User: The target is an amidohydrolase family protein from Gammaproteobacteria.

Target sequence: YGWRIRNEDVAAFCQSQGPRFIGFAGVDPNKGMTAVRELDHAIRNLGLRGLNLQCFEHKMAINDRRMYPLYAKCIELDIPVNIH

Starting minibinder: QRRLIIVFDGPLLDRRGGSWSDLTERELEAAIAFSRFLSEKLEEELEERAADGEDDEEELERFRRHAREHLRALREIRREVRRALRRKRRRRRQ

Co-folded model of the target and the binder:
């Protein structure tokens, strides 16, 4: 099954609650450049302010090569990365 | 002023960002509101998939089963947060 909480849903909630709530985007690093485009959209268009990575959920080390395009995008966007 | 960071997998992946006791009453109320919002969005998705008819029956039943599990987890989160909120409110009265 494919339902996950969407970045749009997080953004809508944060907007409904006010500026104390900061939304962080989530993306699936296994999606390659699609994940990078989703992150860009979440920051530029949805007003989210960071990237949240759940490496244990994806069974992926934080230095996995698939992460590097996302890290490069975070540098470009000047956003923090939350790693849990 | 403390900020509450909301992540897209928050209530479904164990308590990220610390203990409920570290949050203020207002932040605990907001966490309850977030959990209810997520439940509402998931229930809307269930309705939309059932009405749309684009999924085959096996795929729809799998989605329903997983959705019920998530809704149950969201209710448990609300119960935990409500307990923490009640505890903070009692301390203020003392």
């Amino acid at each position: 099954y494919g339902w996950r909480i969407r970045n749009e849903d997080v953004a809508a909630f944060c907007q409904s609650q006010g500026p104390r709530f900061i939304g962080f985007a989530g993306v699936d690093p296994n999606k390659g450049m699609t994940a990078v485009r989703e992150l860009d959209h979440a920051i530029r268009n949805l007003g989210l302010r960071g990237l949240n990575l759940q490496c244990f959920e994806h069974k992926m080390a934080i230095n996995d090569r698939r992460m590097y395009p996302l890290y490069a995008k975070c540098i470009e966007l000047d956003i923090p990365v939350n790693i849990h | 002023q403390r900020r509450l960071i909301i992540v897209f997998d928050g209530p479904l992946l164990d308590r990220r960002g610390g203990s409920w006791s570290d949050l203020t009453e207002r932040e605990l109320e907001a966490a309850i509101a977030f959990s209810r919002f997520l439940s509402e969005k998931l229930e809307e998705e269930l309705e939309e998939r059932a009405a749309d008819g684009e999924d085959d029956e096996e795929e729809l039943e799998r989605f329903r089963r997983h959705a019920r599990e998530h809704l149950r987890a969201l209710r448990e989160i609300r119960r935990e947060v409500r307990r923490a909120l009640r505890r903070k409110r009692r301390r203020r009265r003392q």

Expert: Every structure and binding outcome discussed here is a computational prediction, not a measurement.

User: What does I5P+I6A+R26G+D55L do? The binder's I5 touches target F24, while I6 lies against V10, F13, C14 and F21 and pairs its backbone with I22 and F24. Binder R26 sits by target R20, and D55 has no lasting contact.

Expert: It is predicted to weaken binding, so the starting design remains the template. No reliable binding mode emerges. Alanine may underfill the hydrophobic patch that I6 covers, though no replacement is tested alone.

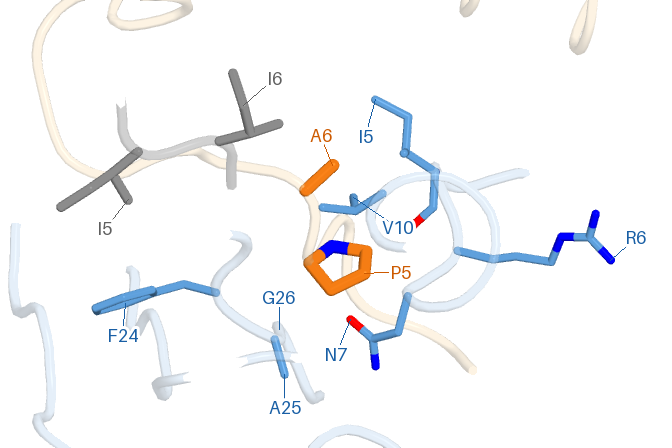
I6A and I5P overlaid on the earlier pose, with old side chains gray, new ones orange and target residues, including V10 and F24, blue. These views use one predicted model apiece and draw its polar contacts as dashes; the text follows the consensus of the predictions, so the two can differ.

User: And Q1D+V7G+F34Y+H70M? Binder Q1 hydrogen-bonds to target R20, V7 touches N52, F34 touches F13, and H70 has no regular partner.

Expert: This mutant is predicted to bind more tightly and becomes the template. D1 loses the hydrogen bond, G7 only grazes the target, and Y34 keeps F13. Binder M70 and K41 now reach target W3, so better burial of that tryptophan may contribute.

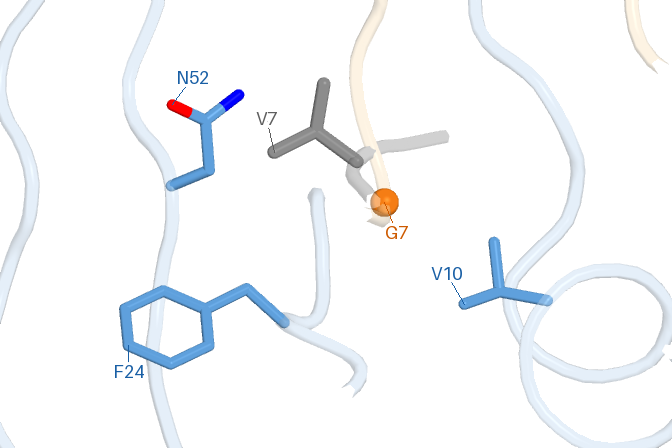
V7G near target V10, F24 and N52.

User: What about K41V+R62W? The binder's helical K41 rests on target W3 and forms a salt bridge with target D9, while R62 brushes Y1.

Expert: Binding is predicted to weaken sharply, and the template stays. The model cannot place this mutant with confidence. Valine lacks lysine's reach and charge, so losing the salt bridge is a plausible cause.

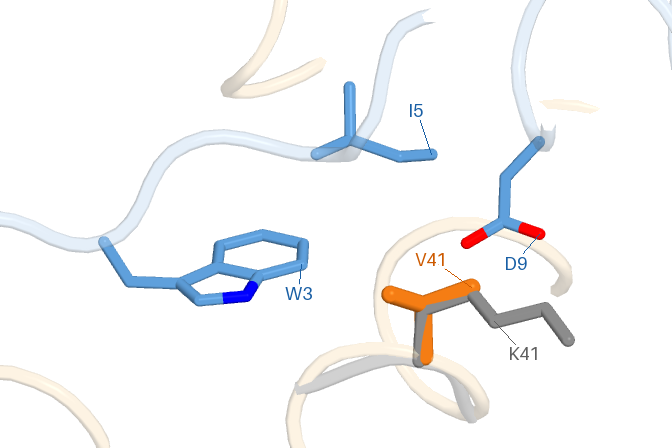
K41V overlaid on the earlier pose, beside target W3, I5 and D9.

User: How does D9F+Y34F fare? The binder's loop residue D9 hydrogen-bonds to target Q54, and Y34 lies on F13.

Expert: It is a much poorer predicted binder, with no dependable pose, and is dropped. The starting design accommodates F34, so suspicion falls mainly on D9F, which puts a nonpolar ring at a polar contact.

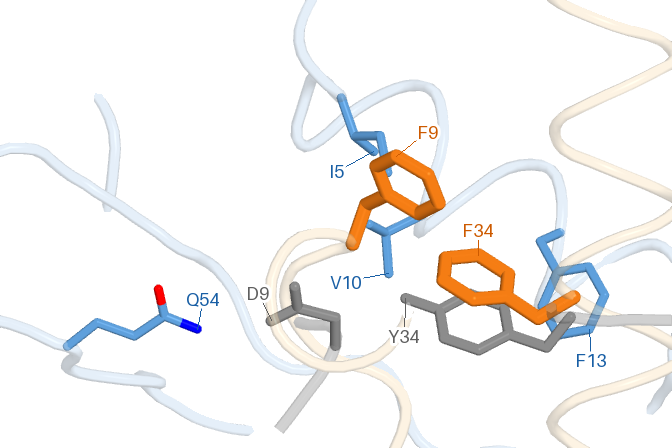
Y34F and D9F with target I5, V10, F13 and Q54.

User: What happens with Y34W+K41F? Binder Y34 meets target F13, and K41 meets target W3 and D9.

Expert: The pair is predicted to be harmful and is not kept. Its placement is uncertain. The salt bridge is again impossible, and tryptophan may crowd the space beside F13.

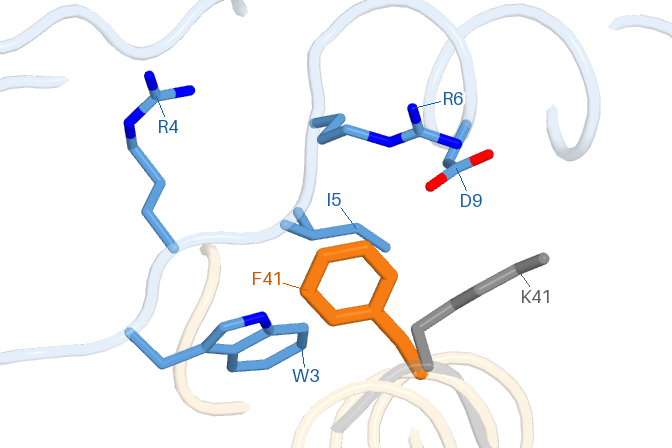
K41F overlaid on the earlier pose, near target W3, I5 and D9.

User: And I5L+F8N? Binder I5 touches target F24, and the strand residue F8 only skims N52 and Q54.

Expert: This is expected to be a weaker binder, so the template holds. No convincing pose appears, and the modest contacts involved do not explain why.

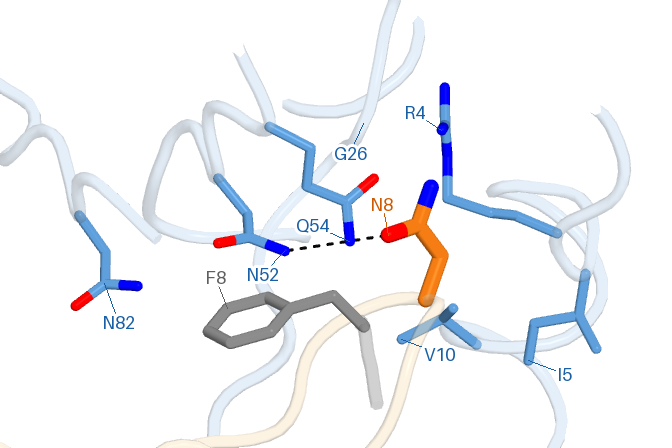
F8N with target R4, N52 and Q54.

User: What does L4I+F8Y+R62K change? Binder L4 touches target F21 and makes backbone hydrogen bonds with R20 and I22. F8 skims N52 and Q54, and R62 brushes Y1.

Expert: The set is predicted to be harmless but no improvement, and is not adopted. I4 keeps the same contacts, Y8 rests on target R4 and Q54, and binder H66 picks up Y1 as K62 leaves it. These conservative replacements probably preserve the essentials.

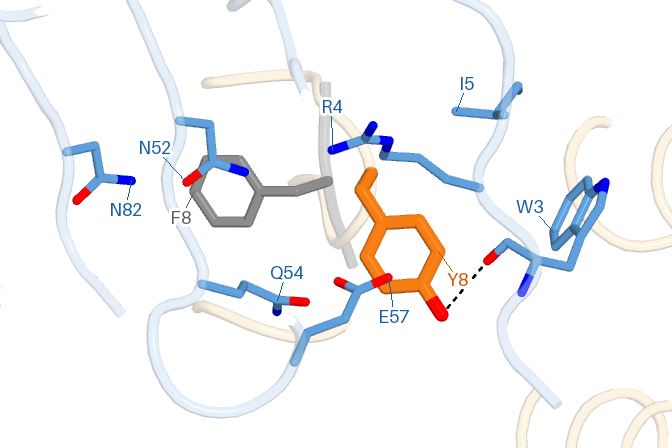
F8Y with target R4, N52 and Q54.

User: What about R3P+I6A+Y34R? Binder R3 touches target I22, I6 covers the patch around V10 and F21, and Y34 lies on F13.

Expert: It is predicted to bind far more weakly and is discarded, with no credible pose. Shrinking I6 and bringing a charge to F13 could both spoil the hydrophobic packing.

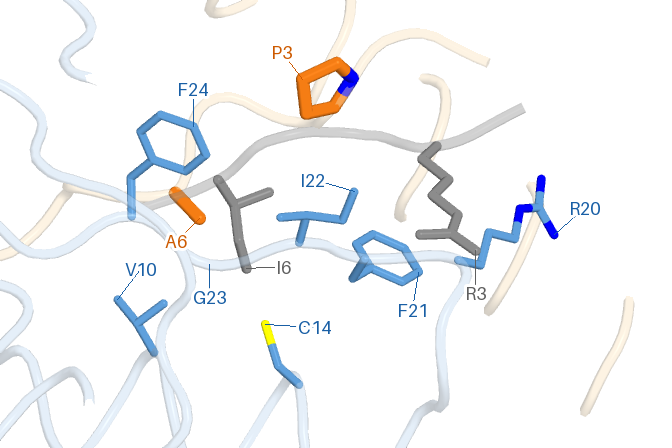
I6A and R3P with target V10, C14, F21 and I22.

User: And I5P+S39D+L74W? Binder I5 touches target F24, while S39 and L74, both in helices, have no lasting target contact.

Expert: These are predicted to strengthen binding, and all enter the template. P5 still touches F24, and D39 remains unengaged. W74 reaches target W3, and binder H66 hydrogen-bonds to that residue's backbone, so enclosing W3 more fully is a likely benefit. Proline at position 5 is evidently tolerable in this setting.

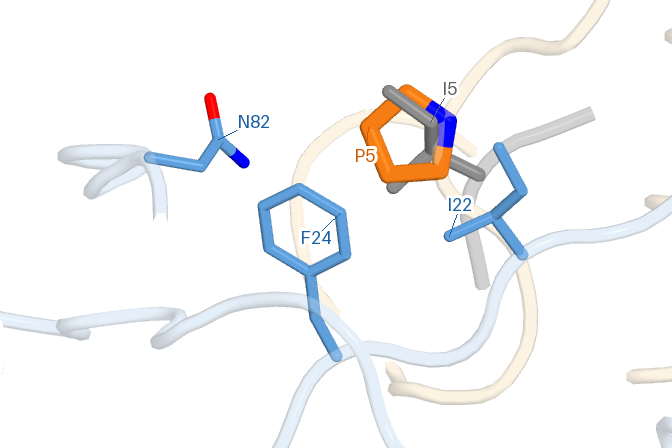
I5P beside target I22, F24 and N82.

User: How about Y34L+E45S? Binder Y34 lies on target F13, and E45 just reaches W3.

Expert: This is expected to be a much weaker binder and is set aside. The model finds no trustworthy arrangement. Leucine might fit poorly, or serine might destabilize the helix, but the contacts do not settle it.

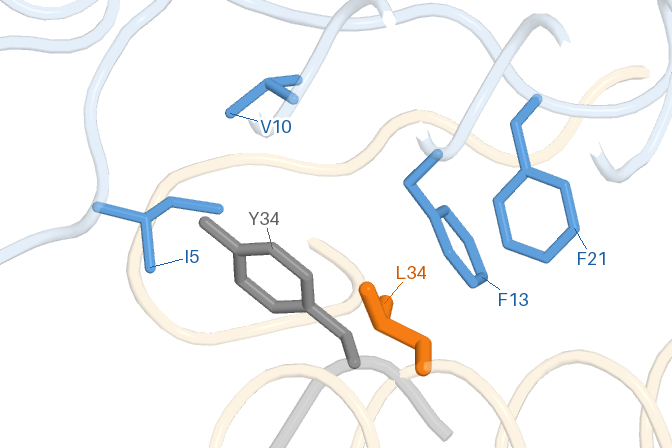
Y34L with target I5, V10, F13 and F21.

User: What does D9H+R26Y+F63L+H66N do? Binder D9 hydrogen-bonds to target Q54, and R26 sits near the like-charged R20. F63 and H66 both touch target W3, and H66 also meets G2 and bonds to the W3 backbone.

Expert: It is predicted to be very harmful, leaving the template unchanged. The pose becomes unreliable. Disturbing both the loop aspartate and the rings around W3 may outweigh any relief of charge repulsion.

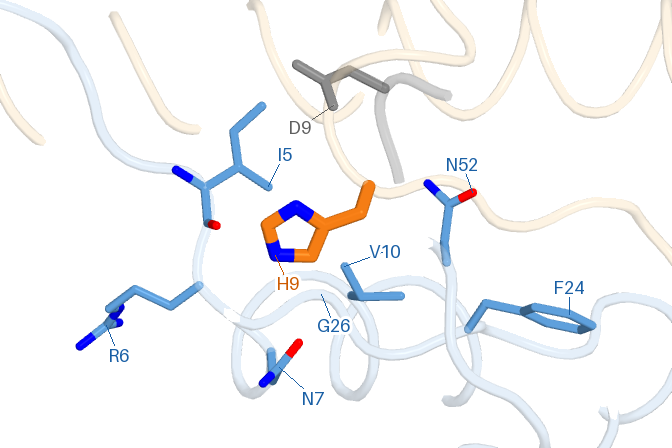
D9H with target I5, F24 and N52.

User: And F8D+H66Q? Binder F8 barely reaches target N52, while H66 holds G2 and W3.

Expert: Predicted binding is essentially unchanged, and the template stays. D8 forms a salt bridge with target R4 and hydrogen bonds with N52 and Q54, but Q66 loses W3 and only grazes G2. The gain and the loss may cancel.

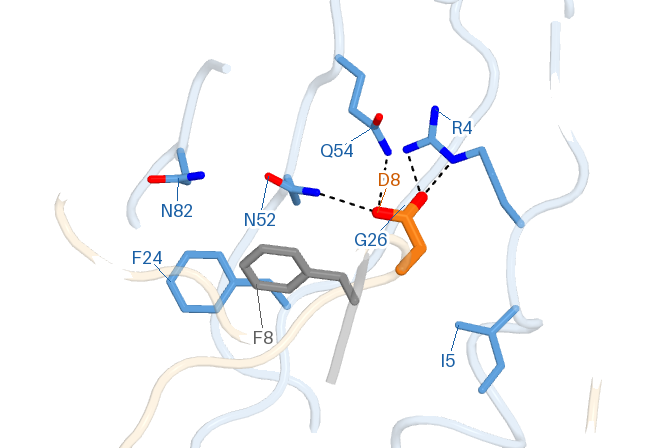
F8D with target R4, N52 and Q54.

User: What about F8L+F37K? Binder F8 barely reaches target N52, and the helical F37 lies against target I5, D9 and F13.

Expert: This mutant is a far poorer predicted binder and is not carried forward. It has no well-defined pose. F37K is the likelier cause, since it trades a well-packed ring for a charge on a largely hydrophobic surface.

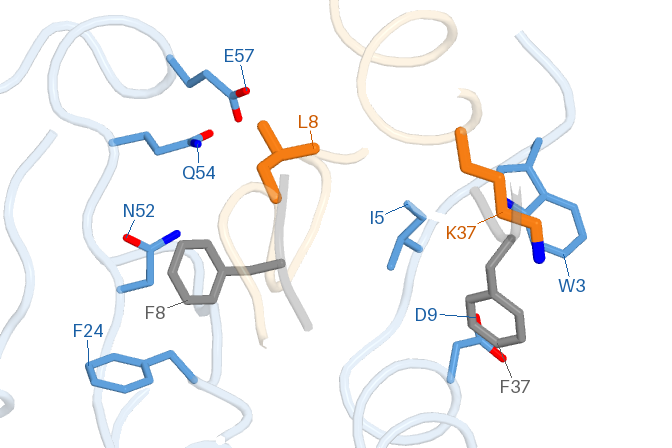
F8L and F37K with target I5, D9 and N52.

User: How does L4F+A33T fare? In the current template, binder L4 only brushes target I22, and A33 touches F13.

Expert: It is predicted to bind more tightly and takes over as the template. F4 rests on target F21 and restores backbone pairing with R20 and I22, while T33 keeps F13. Aromatic packing may steady this stretch, though threonine could also contribute.

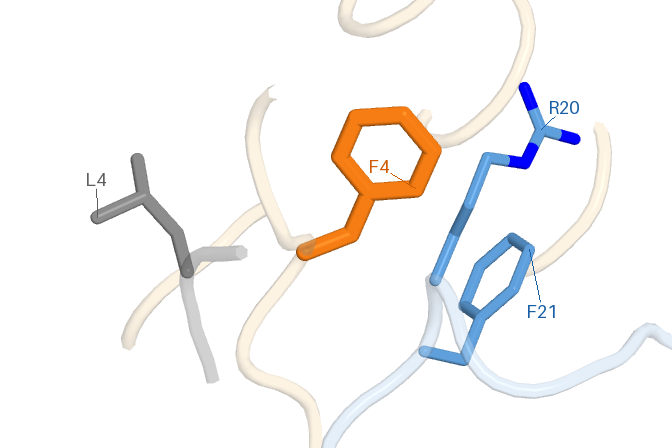
L4F beside target R20 and F21.

User: And Y34V+E40Q? Binder Y34 lies on target F13, and E40 has no regular partner.

Expert: The pair is predicted to be helpful, and both join the template. V34 touches target F21 as well as F13, while Q40 stays unengaged. The compact valine may let the helix settle against both rings. The binder's strand also shifts register in this model, with G7 now pairing with target I22.

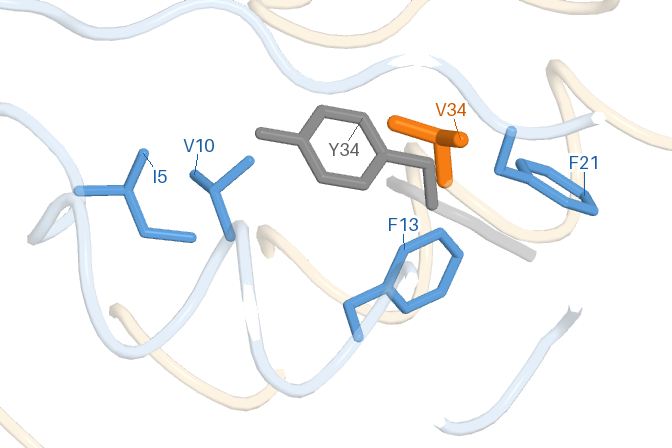
Y34V with target V10, F13 and F21.

User: What does D1M+G7A+F8Y+V34I do? Binder D1 now hydrogen-bonds to target H84, G7 pairs with I22, F8 lies on R20 and F21, and V34 touches F13 and F21.

Expert: It is predicted to weaken binding, so the template stands. A7, Y8 and I34 keep their predecessors' partners, and binder I6 gains target C14. However, M1 lets go of H84 and binder H66 loses its packing on W3, which may explain the decline.

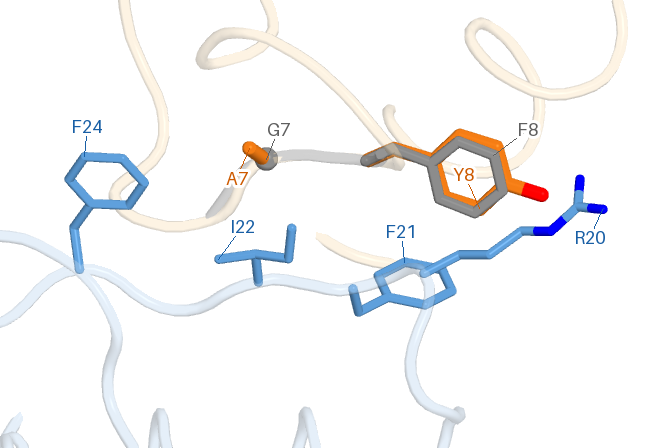
G7A and F8Y with target R20, F21, I22 and F24.

User: Which design comes out best?

Expert: The template reached with Y34V+E40Q. Relative to the start it carries Q1D+L4F+I5P+V7G+A33T+F34V+S39D+E40Q+H70M+L74W, and it is expected to be a far stronger binder, with a confidently modelled interface.

Final sequence: DRRFPIGFDGPLLDRRGGSWSDLTERELEAAITVSRFLDQKLEEELEERAADGEDDEEELERFRRHAREMLRAWREIRREVRRALRRKRRRRRQ

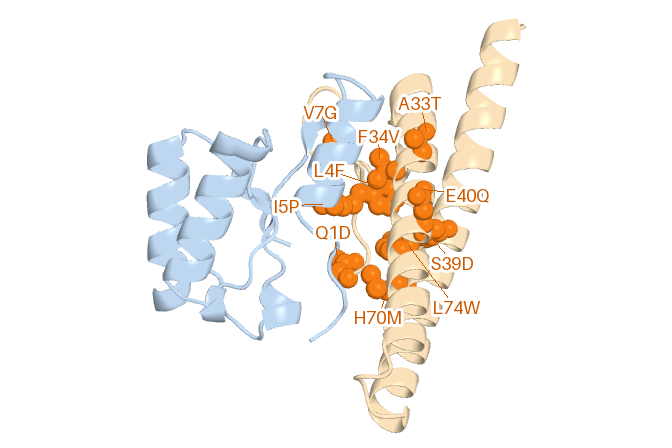
The final complex, with the target pale blue, the binder pale orange and side chains that differ from the start as orange spheres.

User: What does this target want from a binder?

Expert: The predictions favor hydrophobic cover for target I5, V10, F13 and F21, supplied by binder I6, V34, F37 and L38. Position 34 appears sensitive to shape, and the best design has a compact valine there. They also favor enclosing target W3 with large side chains such as binder F63, H66, M70 and W74, while a long, positive K41 pairs with target D9.

Along the target's exposed strand, the models favor backbone pairing, in the final design from binder P5, G7 and D9 to target F24, I22 and R20. Binder D9 also forms a salt bridge with R20, and D1 hydrogen-bonds to H84. The register varies between models, so these exact partners are less certain.

The predictions argue against shrinking binder I6, placing charges at 34 or 37, making 41 hydrophobic, or exchanging the aspartate at 9 for a ring. Because every mutant combines replacements, these single-position lessons remain inferences.